The target was an endonuclease/exonuclease/phosphatase domain-containing protein from Ancylostoma.

Target sequence: MMTICTFNARTLASEASIEDLMVQARKIRYDVIGLTETRRHRPLNATFDTGEELFLGTCDSRGVGGVGVLVNTNLAMNIDSFEQLTTRIGRLRLRRCGSMLFLTVFVA

Starting nanobody, numbered sequentially along the chain: QVQLQESGGGLVQAGGSLRVSCAASGRTSSRDSYAWFRQAPGKEREFLAAMNYRGRASYGDSVRGRFTISRDYAKNSVDLQLDGLRPEDTAVYYCAAYSGRYSTTNEEYYDYWGQGTQVTVSS

Structure prediction before any mutation:
């Protein structure tokens, strides 16, 4: 069973806000957290020391929107891709080990 | 005030291997994250591999399975083993560092850069 959560971040534009996200994420059980309202002008693909993978897209020129995903360590090796389709929609594709199947998760 | 010095570049035939090394000196920190990038003429700089301060490695898609990053904390060096080299791997290879708790593929986050070492792969 895969646990997928969503979280309106209100902003992930600063290192402090990213650290706050990680503190809160560690308090819950999750496999994937979809993130909305990230409000970053530059994308970020990050790997944490504990193995989580964070993908943050960009907001528009007015600082509105932005989506991302946080993938827990247990699924990091299953990540195929993350793509920001719009400032409000993201797509995460996951591969299963030993399978030709992909799981697609949309964030909105 | 971190200084990075790459070495180990050179000419190698397709299918061959090469090891490039990045020596870090100055006011380094055990919390620094290191990465390797490359840039071919006329192309944007491309992320290859990174290693965070706890030794977790990550790799770009184009090099996954062929390149291996390793870190020697005692020597403050970060090496990239290049296996299965192809002519399209020809580029200047750069070492980069920043003080952060996660590694990243995004070059703008790295504060310190080496001068680069040329790797040329002939067919």
């Amino acid at each position: 069973m895969m646990t997928i959560c969503t979280f309106n971040a209100r902003t992930l534009a600063s290192e402090a806000s990213i650290e706050d996200l990680m503190v809160q994420a560690r308090k819950i059980r999750y496999d994937v957290i979809g993130l909305t309202e990230t409000r970053r002008h530059r994308p970020l693909n990050a790997t944490f020391d504990t193995g989580e993978e964070l993908f943050l897209g960009t907001c528009d020129s007015r600082g509105v929107g932005g989506v991302g995903v946080l993938v827990n360590t247990n699924l990091a090796m299953n990540i195929d891709s993350f793509e920001q389709l719009t400032t409000r929609i993201g797509r995460l594709r996951l591969r299963r080990c030993g399978s030709m199947l992909f799981l697609t998760v949309f964030v909105a | 005030q971190v200084q990075l010095q790459e070495s180990g570049g050179g000419l190698v035939q397709a299918g061959g291997s090469l090891r490039v090394s990045c020596a870090a000196s100055g006011r380094t920190s055990s919390r620094d994250s290191y990465a390797w990038f490359r840039q071919a003429p006329g192309k944007e700089r491309e992320f290859l591999a990174a290693m965070n301060y706890r030794g977790r490695a990550s790799y770009g898609d184009s090099v996954r399975g062929r390149f291996t990053i390793s870190r020697d904390y005692a020597k403050n060096s970060v090496d990239l083993q290049l296996d299965g080299l192809r002519p399209e791997d020809t580029a200047v290879y750069y070492c980069a560092a920043y003080s952060g708790r996660y590694s990243t593929t995004n070059e703008e986050y790295y504060d310190y850069w080496g001068q680069g070492t040329q790797v040329t792969v002939s067919s």

All structures and binding effects here were computed rather than measured, and may be mistaken.

## Mutant 1: E108W

Glu108, in the binder's CDR3, lay against target Arg42. With tryptophan there, the predicted effect was positive. Trp108 packed against both Arg42 and Pro43 and hydrogen-bonded to the Pro43 backbone, so its broad ring probably covered this target loop better. The mutant became the parent.

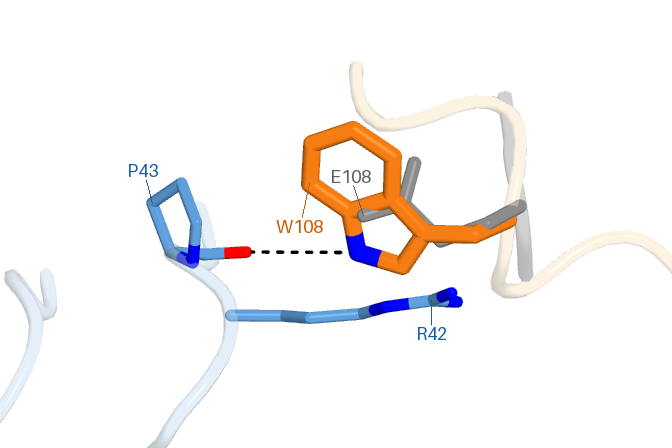
E108W beside target Arg42 and Pro43, with the old side chain gray, the new one orange and target residues blue. Throughout, dashed lines are the polar contacts of just the one model drawn; the description keeps to bonds found in a majority of the models.

## Mutant 2: R101H

Arg101 in CDR3 formed a salt bridge with Glu19 on a target helix. Predicted binding was essentially unchanged by histidine. His101 made no steady target contact, suggesting that the bridge had contributed little. The parent was kept.

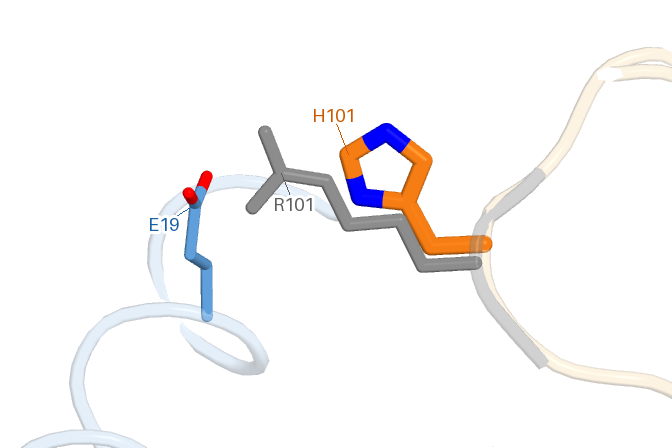
R101H and target Glu19.

## Mutant 3: S103H

Ser103 in CDR3 paired backbone to backbone with target strand residue Thr47. The histidine mutant was predicted to bind more weakly and was dropped. His103 kept the pairing and packed against Thr47, but binder Thr105 lost its packing on target Asn45, which may have outweighed the gain.

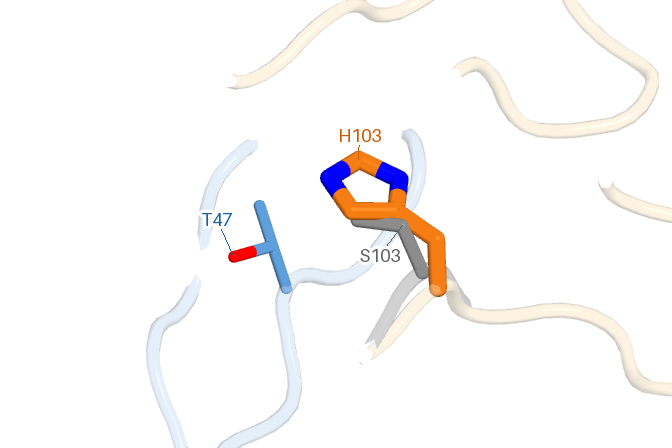
S103H and target Thr47.

## Mutant 4: N52R

Asn52 in CDR2 rested against Asp49 in a target loop. Arginine gave a mutant expected to be a stronger binder, and it became the parent. Arg52 formed a salt bridge with Asp49, while binder Arg54 and Arg56 lost contacts with that residue. The new charge pair may have been better placed than the one Arg54 had supplied.

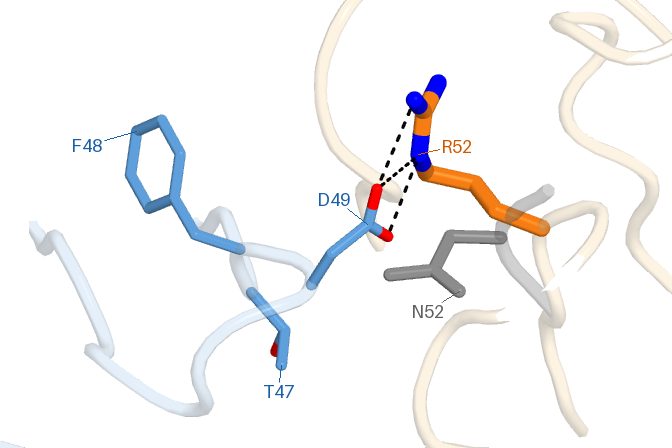
N52R with target Thr47, Phe48 and Asp49.

## Mutant 5: S103H

In the new parent, Ser103 held target Thr47 through backbone pairing and a further hydrogen bond. This time histidine had a neutral predicted effect and was not retained. His103 traded the extra bond for packing, while binder Ser58 bonded to Thr47 and Tyr109 gained contacts with target Arg42 and Pro43. The substitution's cost apparently depended on its surroundings.

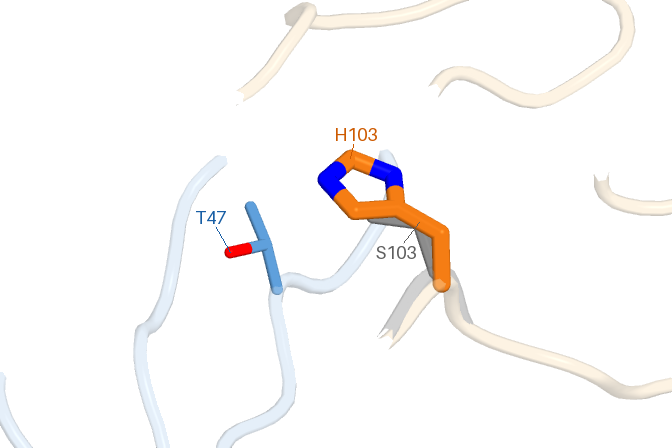
S103H and target Thr47.

## Mutant 6: R101F + T104Q + W108D

In CDR3, Arg101 bridged to target Glu19, Thr104 bonded to the backbone of target Asn45, and Trp108 covered target Arg42 and Pro43. The predicted effect was strongly negative, and the parent stood.

Phe101 packed against target Glu15, Ile18, Glu19 and Phe48, but Gln104 and Asp108 only grazed the target. Binder Ser103 and Asn106 also lost hydrogen bonds to the strand. Loosening along that strand was a plausible cause, though no single substitution could be blamed.

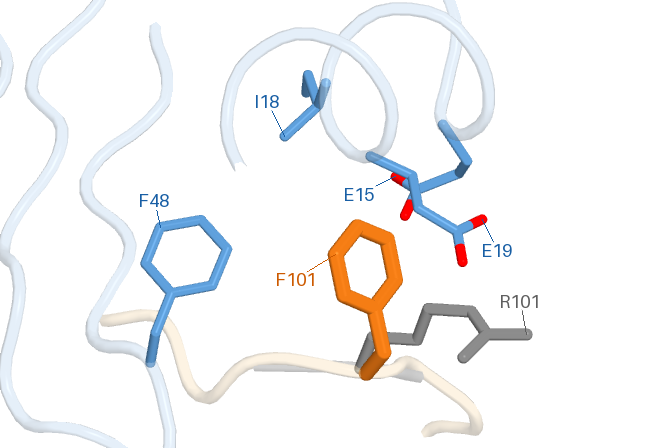
R101F among target Glu15, Ile18, Glu19 and Phe48.

## Mutant 7: G55Y + T104S + N106Y

Gly55 in CDR2 skimmed target Asp49. Thr104 and Asn106 both bonded to the target's Asn45 backbone, and Asn106 also touched Leu44. The mutant was expected to be a weaker binder and was set aside.

Ser104 kept its bond, and the tyrosines added packing, Tyr55 on Asp49 and Tyr106 along target Pro43 to Asn45. However, positions 105 and 106 lost their bonds to the Asn45 backbone, and binder Arg52 and Arg56 lost packing. Added bulk seemed a poor exchange for these contacts.

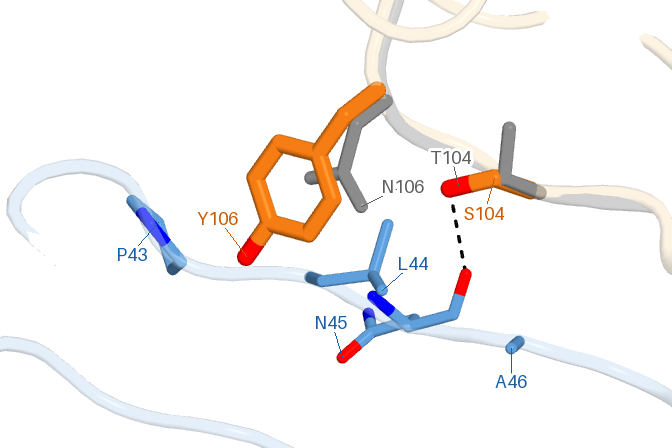
N106Y and T104S along target Pro43, Leu44, Asn45 and Ala46.

## Mutant 8: R56N + Y102N + S103T

Arg56 in CDR2 touched target Gly51, and Ser103 paired with target Thr47. Tyr102 in CDR3 hydrogen-bonded to target Glu15 and packed against Glu15, Leu44, Ala46 and Phe48. The mutant was predicted to bind far more weakly and was discarded. No reliable binding orientation emerged. Losing the tyrosine ring was a likely contributor, but the substitutions could not be separated here.

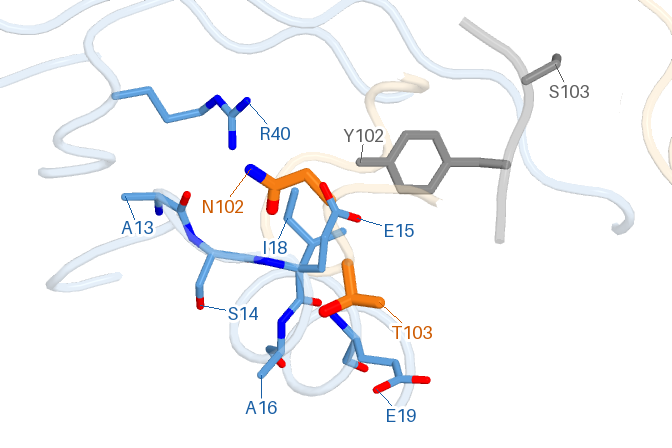
Y102N and S103T laid onto the parent's pose, near target Glu15, Ile18, Glu19 and Arg40.

## Mutant 9: W108E

Trp108 packed against target Arg42 and Pro43. Restoring glutamate made little predicted difference, so tryptophan stayed. Glu108 only brushed those residues. The ring's earlier advantage apparently did not carry over to the Arg52 parent, for reasons the contacts left unclear.

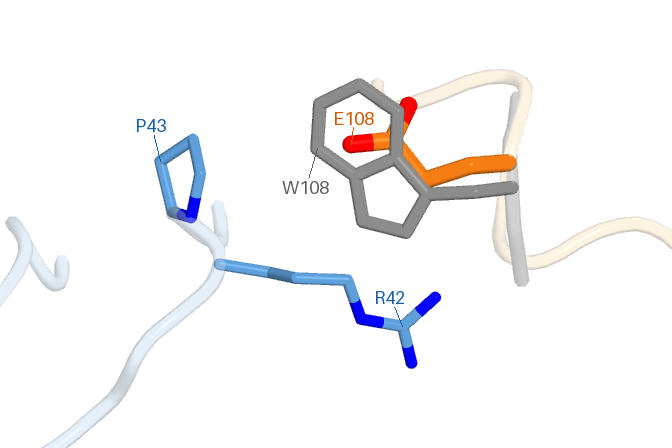
W108E beside target Arg42 and Pro43.

## Mutant 10: Y98K + R101H + S103H

Tyr98 in CDR3 had no steady target contact, Arg101 bridged to target Glu19, and Ser103 bonded to target Thr47. The combination was predicted to bind more tightly and became the parent.

Lys98 also stayed clear of the target. His101 packed against target Phe48, and His103 against Thr47 with its backbone pairing intact. Binder Tyr109 gained a bond to the target's Arg42 backbone, while Arg56 and Thr105 lost contacts. Neither histidine had helped alone, so the gain may have come from Lys98 indirectly or from the substitutions together.

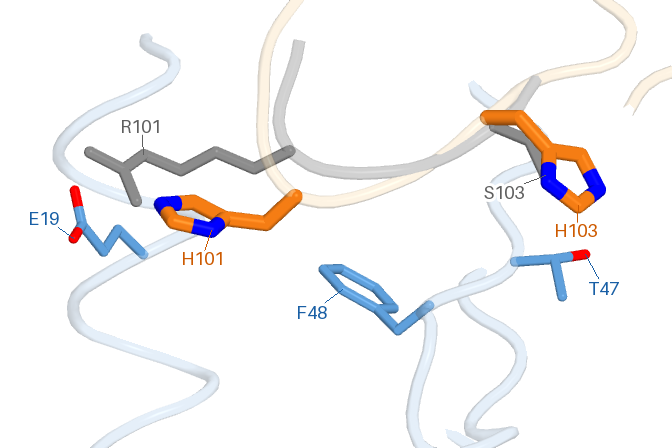
S103H and R101H with target Glu19, Thr47 and Phe48.

## Mutant 11: Y102G + T104N + Y109F

Tyr102 lay between the target's Glu15 helix and its strand, and Thr104 touched target Leu44 and Asn45. Tyr109 in CDR3 hydrogen-bonded to target Arg40 and the backbone of Arg42 and Pro43, and packed against Arg40, Pro43 and Leu44. A much weaker binder was predicted, leaving the parent in place. The complex could not be modelled with confidence, plausibly because one tyrosine's ring and the other's hydroxyl were removed together.

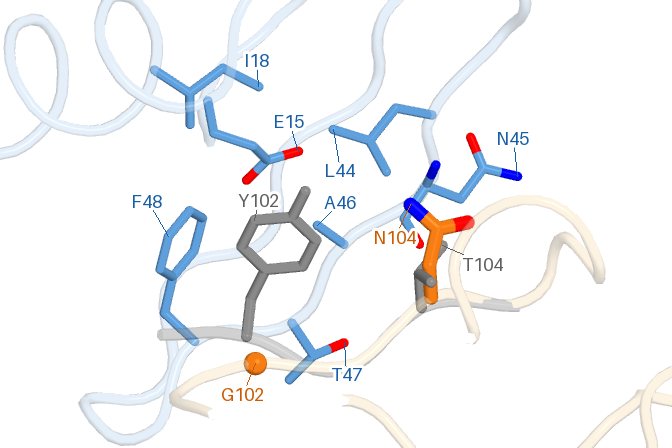
Y102G and T104N laid onto the parent's pose, near target Glu15, Ile18 and Leu44 to Phe48.

## Mutant 12: G55H + H103V + T104E

Gly55 lightly touched target Asp49, His103 paired with target Thr47, and Thr104 contacted target Leu44 and Asn45. Together the substitutions had a large negative predicted effect and were rejected. No dependable pose was found, so the cause remained uncertain. Changing adjacent strand-binding residues while crowding the CDR2 loop may have disturbed both regions.

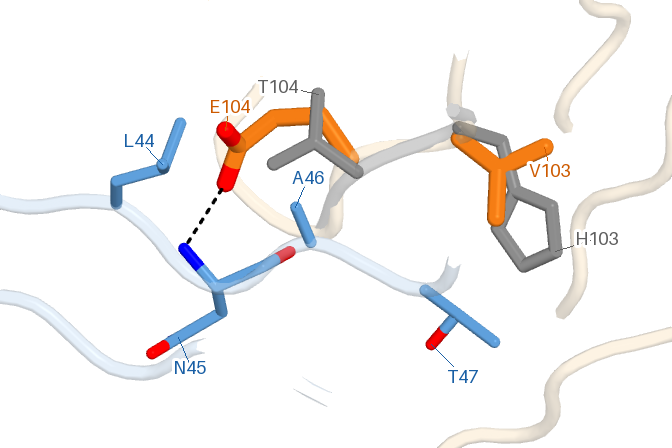
H103V and T104E near target Leu44, Asn45, Ala46 and Thr47.

## Mutant 13: R52G

Arg52 packed against target Asp49 and formed a salt bridge with it. The glycine mutant was predicted to bind more tightly and replaced the parent. Gly52 itself scarcely reached Asp49, but the backbones of binder Tyr53 and Arg54 now hydrogen-bonded to it, and Tyr53 packed against it. Removing the side chain probably let CDR2 cradle the carboxylate with its backbone NH groups, an arrangement apparently better still than the salt bridge.

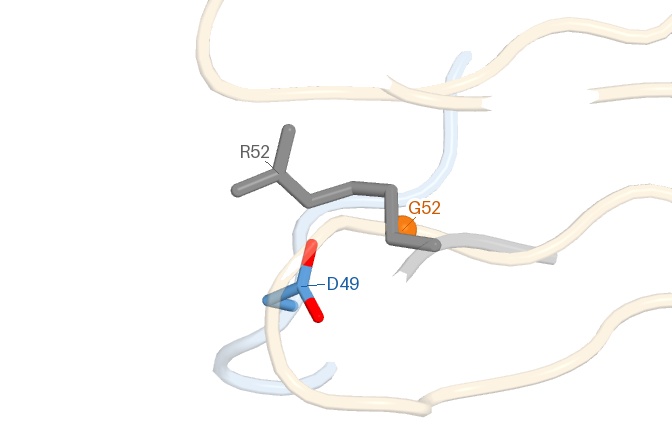
R52G and target Asp49.

## Mutant 14: Y109F

Tyr109 packed on the target's Arg40 to Leu44 stretch and hydrogen-bonded to Arg40, Arg42 and Pro43. Phenylalanine, which lacks only the hydroxyl, was expected to give a far weaker binder, and tyrosine was kept. Phe109 still touched Arg40 and Leu44 but made none of those bonds, and binder Arg54 and Gly55 lost their backbone bonds to target Asp49. The hydroxyl appeared to help position the whole binder.

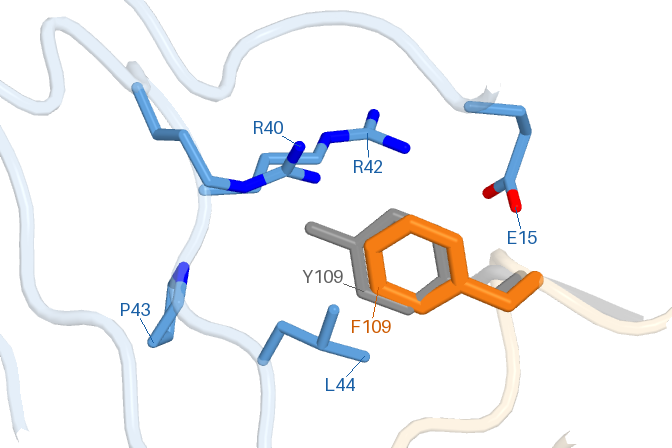
Y109F with target Glu15, Arg40, Arg42, Pro43 and Leu44.

## Mutant 15: G52D

Gly52 made only glancing contact with target Asp49. With aspartate the predicted effect was negative, so glycine remained. Asp52 pressed against Asp49, and binder residues 53 to 55 lost their backbone bonds to it, although binder His101 gained bonds there. Crowding and like-charge repulsion probably pushed Asp49 out of its cradle.

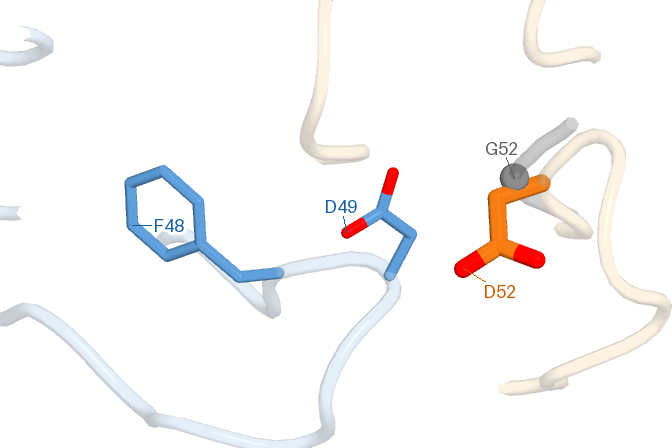
G52D beside target Phe48 and Asp49.

## Mutant 16: T105M

Thr105 in CDR3 paired backbone to backbone with target Asn45. Methionine left predicted binding about level and was not adopted. Met105 packed against Asn45 instead of pairing with it, and binder Arg56 gained a backbone bond to target Asp49. These gains may have offset the loss.

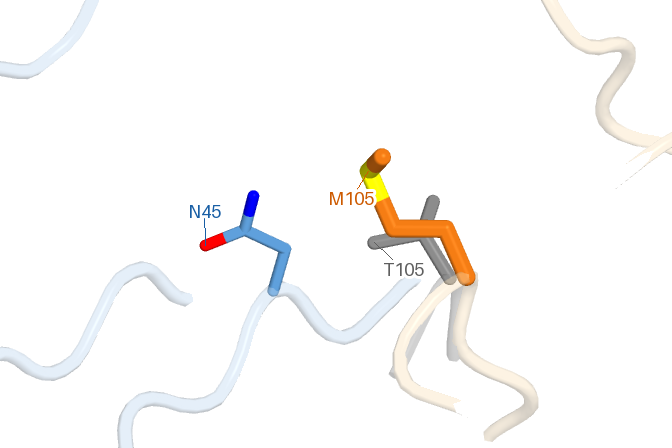
T105M and target Asn45.

## Mutant 17: Y109W

Tyr109 joined ring packing with hydrogen bonds to target Arg40, Arg42 and Pro43. The tryptophan mutant was predicted to bind much more weakly and was dropped. Trp109 packed against target Arg40 and Leu44 and bonded to the Pro43 backbone, but lost the other bonds. Its ring NH can only donate a hydrogen bond, and probably could not replace a hydroxyl that both donates and accepts.

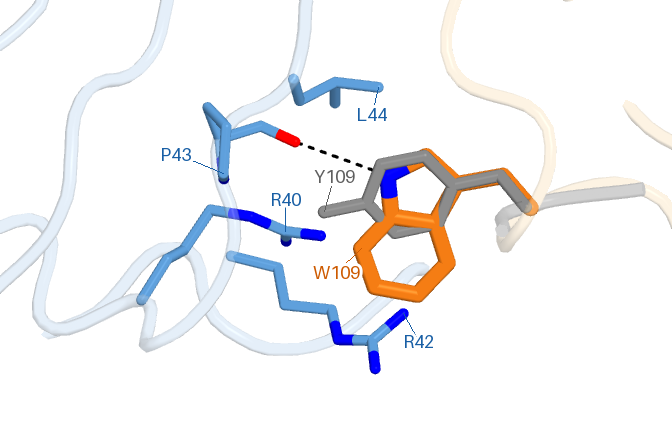
Y109W with target Arg40, Arg42, Pro43 and Leu44.

## Mutant 18: H101G

In this parent, His101 rested on target Glu19. Glycine had no appreciable predicted effect, and histidine stayed. Gly101 just grazed target Phe48 and Asp49, while binder Arg56 gained a backbone bond to Asp49. Contact with Glu19 again looked dispensable.

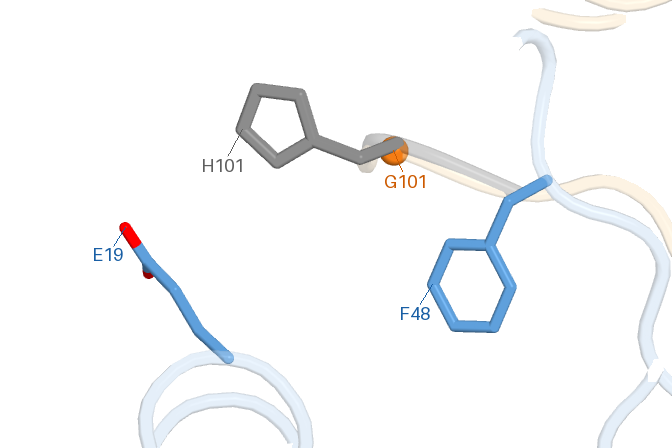
H101G with target Glu19 and Phe48.

## Mutant 19: Y102N

Tyr102 hydrogen-bonded to target Glu15 and packed against Glu15, Leu44, Ala46 and Phe48. With asparagine as the only substitution, the predicted effect was strongly negative, and the parent was retained. Asn102 kept a bond to Glu15 and touched Ala46 and Phe48, but no longer packed on Glu15 or Leu44. Binder Ser58 also lost its bond to target Thr47. This largely hydrophobic patch seemed to need the ring, and a polar contact alone was not enough.

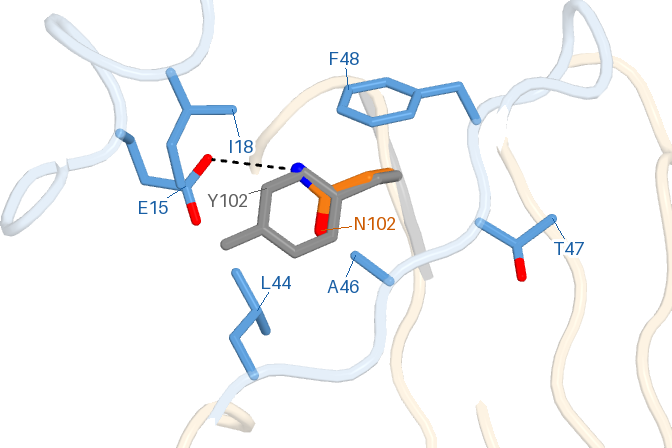
Y102N among target Glu15, Ile18, Leu44, Ala46, Thr47 and Phe48.

## The resulting design

Mutant 13 was the best overall, carrying N52G + Y98K + R101H + S103H + E108W relative to the start. It was expected to be a far stronger binder than the starting nanobody, and its interface was modelled with confidence.

Final sequence: QVQLQESGGGLVQAGGSLRVSCAASGRTSSRDSYAWFRQAPGKEREFLAAMGYRGRASYGDSVRGRFTISRDYAKNSVDLQLDGLRPEDTAVYYCAAKSGHYHTTNEWYYDYWGQGTQVTVSS

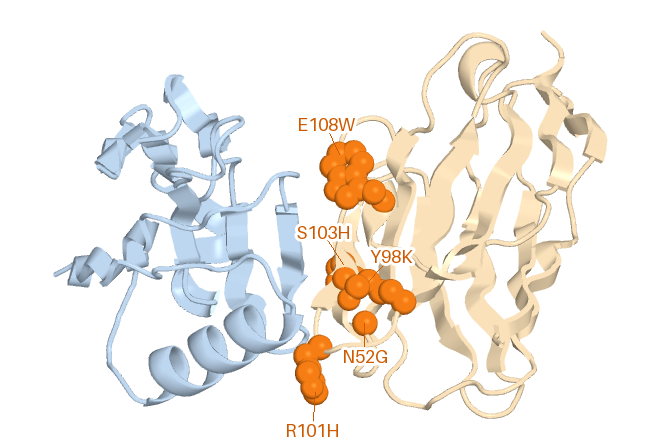
The final complex, with the target pale blue, the binder pale orange and side chains that differ from the start as orange spheres.

## What the target wanted

The predictions favored tyrosine at binder positions 102 and 109. Tyr102 covered target Leu44, Ala46 and Phe48 while bonding to Glu15, and Tyr109 supplied a hydroxyl to the target's Arg40 to Pro43 loop. Asparagine at 102, or another aromatic at 109, carried a large predicted cost.

Between the tyrosines, binder residues 103 to 106 hydrogen-bonded to the target's strand backbone at Asn45 and Thr47. The predictions favored keeping the small, polar Thr104 and Asn106, although these were changed only in combinations. At target Asp49 they favored a cradle of CDR2 backbone groups, with glycine at binder position 52 leaving room for it.

Binder positions 101 and 105 tolerated the single substitutions tried, and the value of His103 and Trp108 depended on context. The predictions argued against removing either tyrosine, placing an acid beside target Asp49, or adding bulk at the expense of several backbone hydrogen bonds.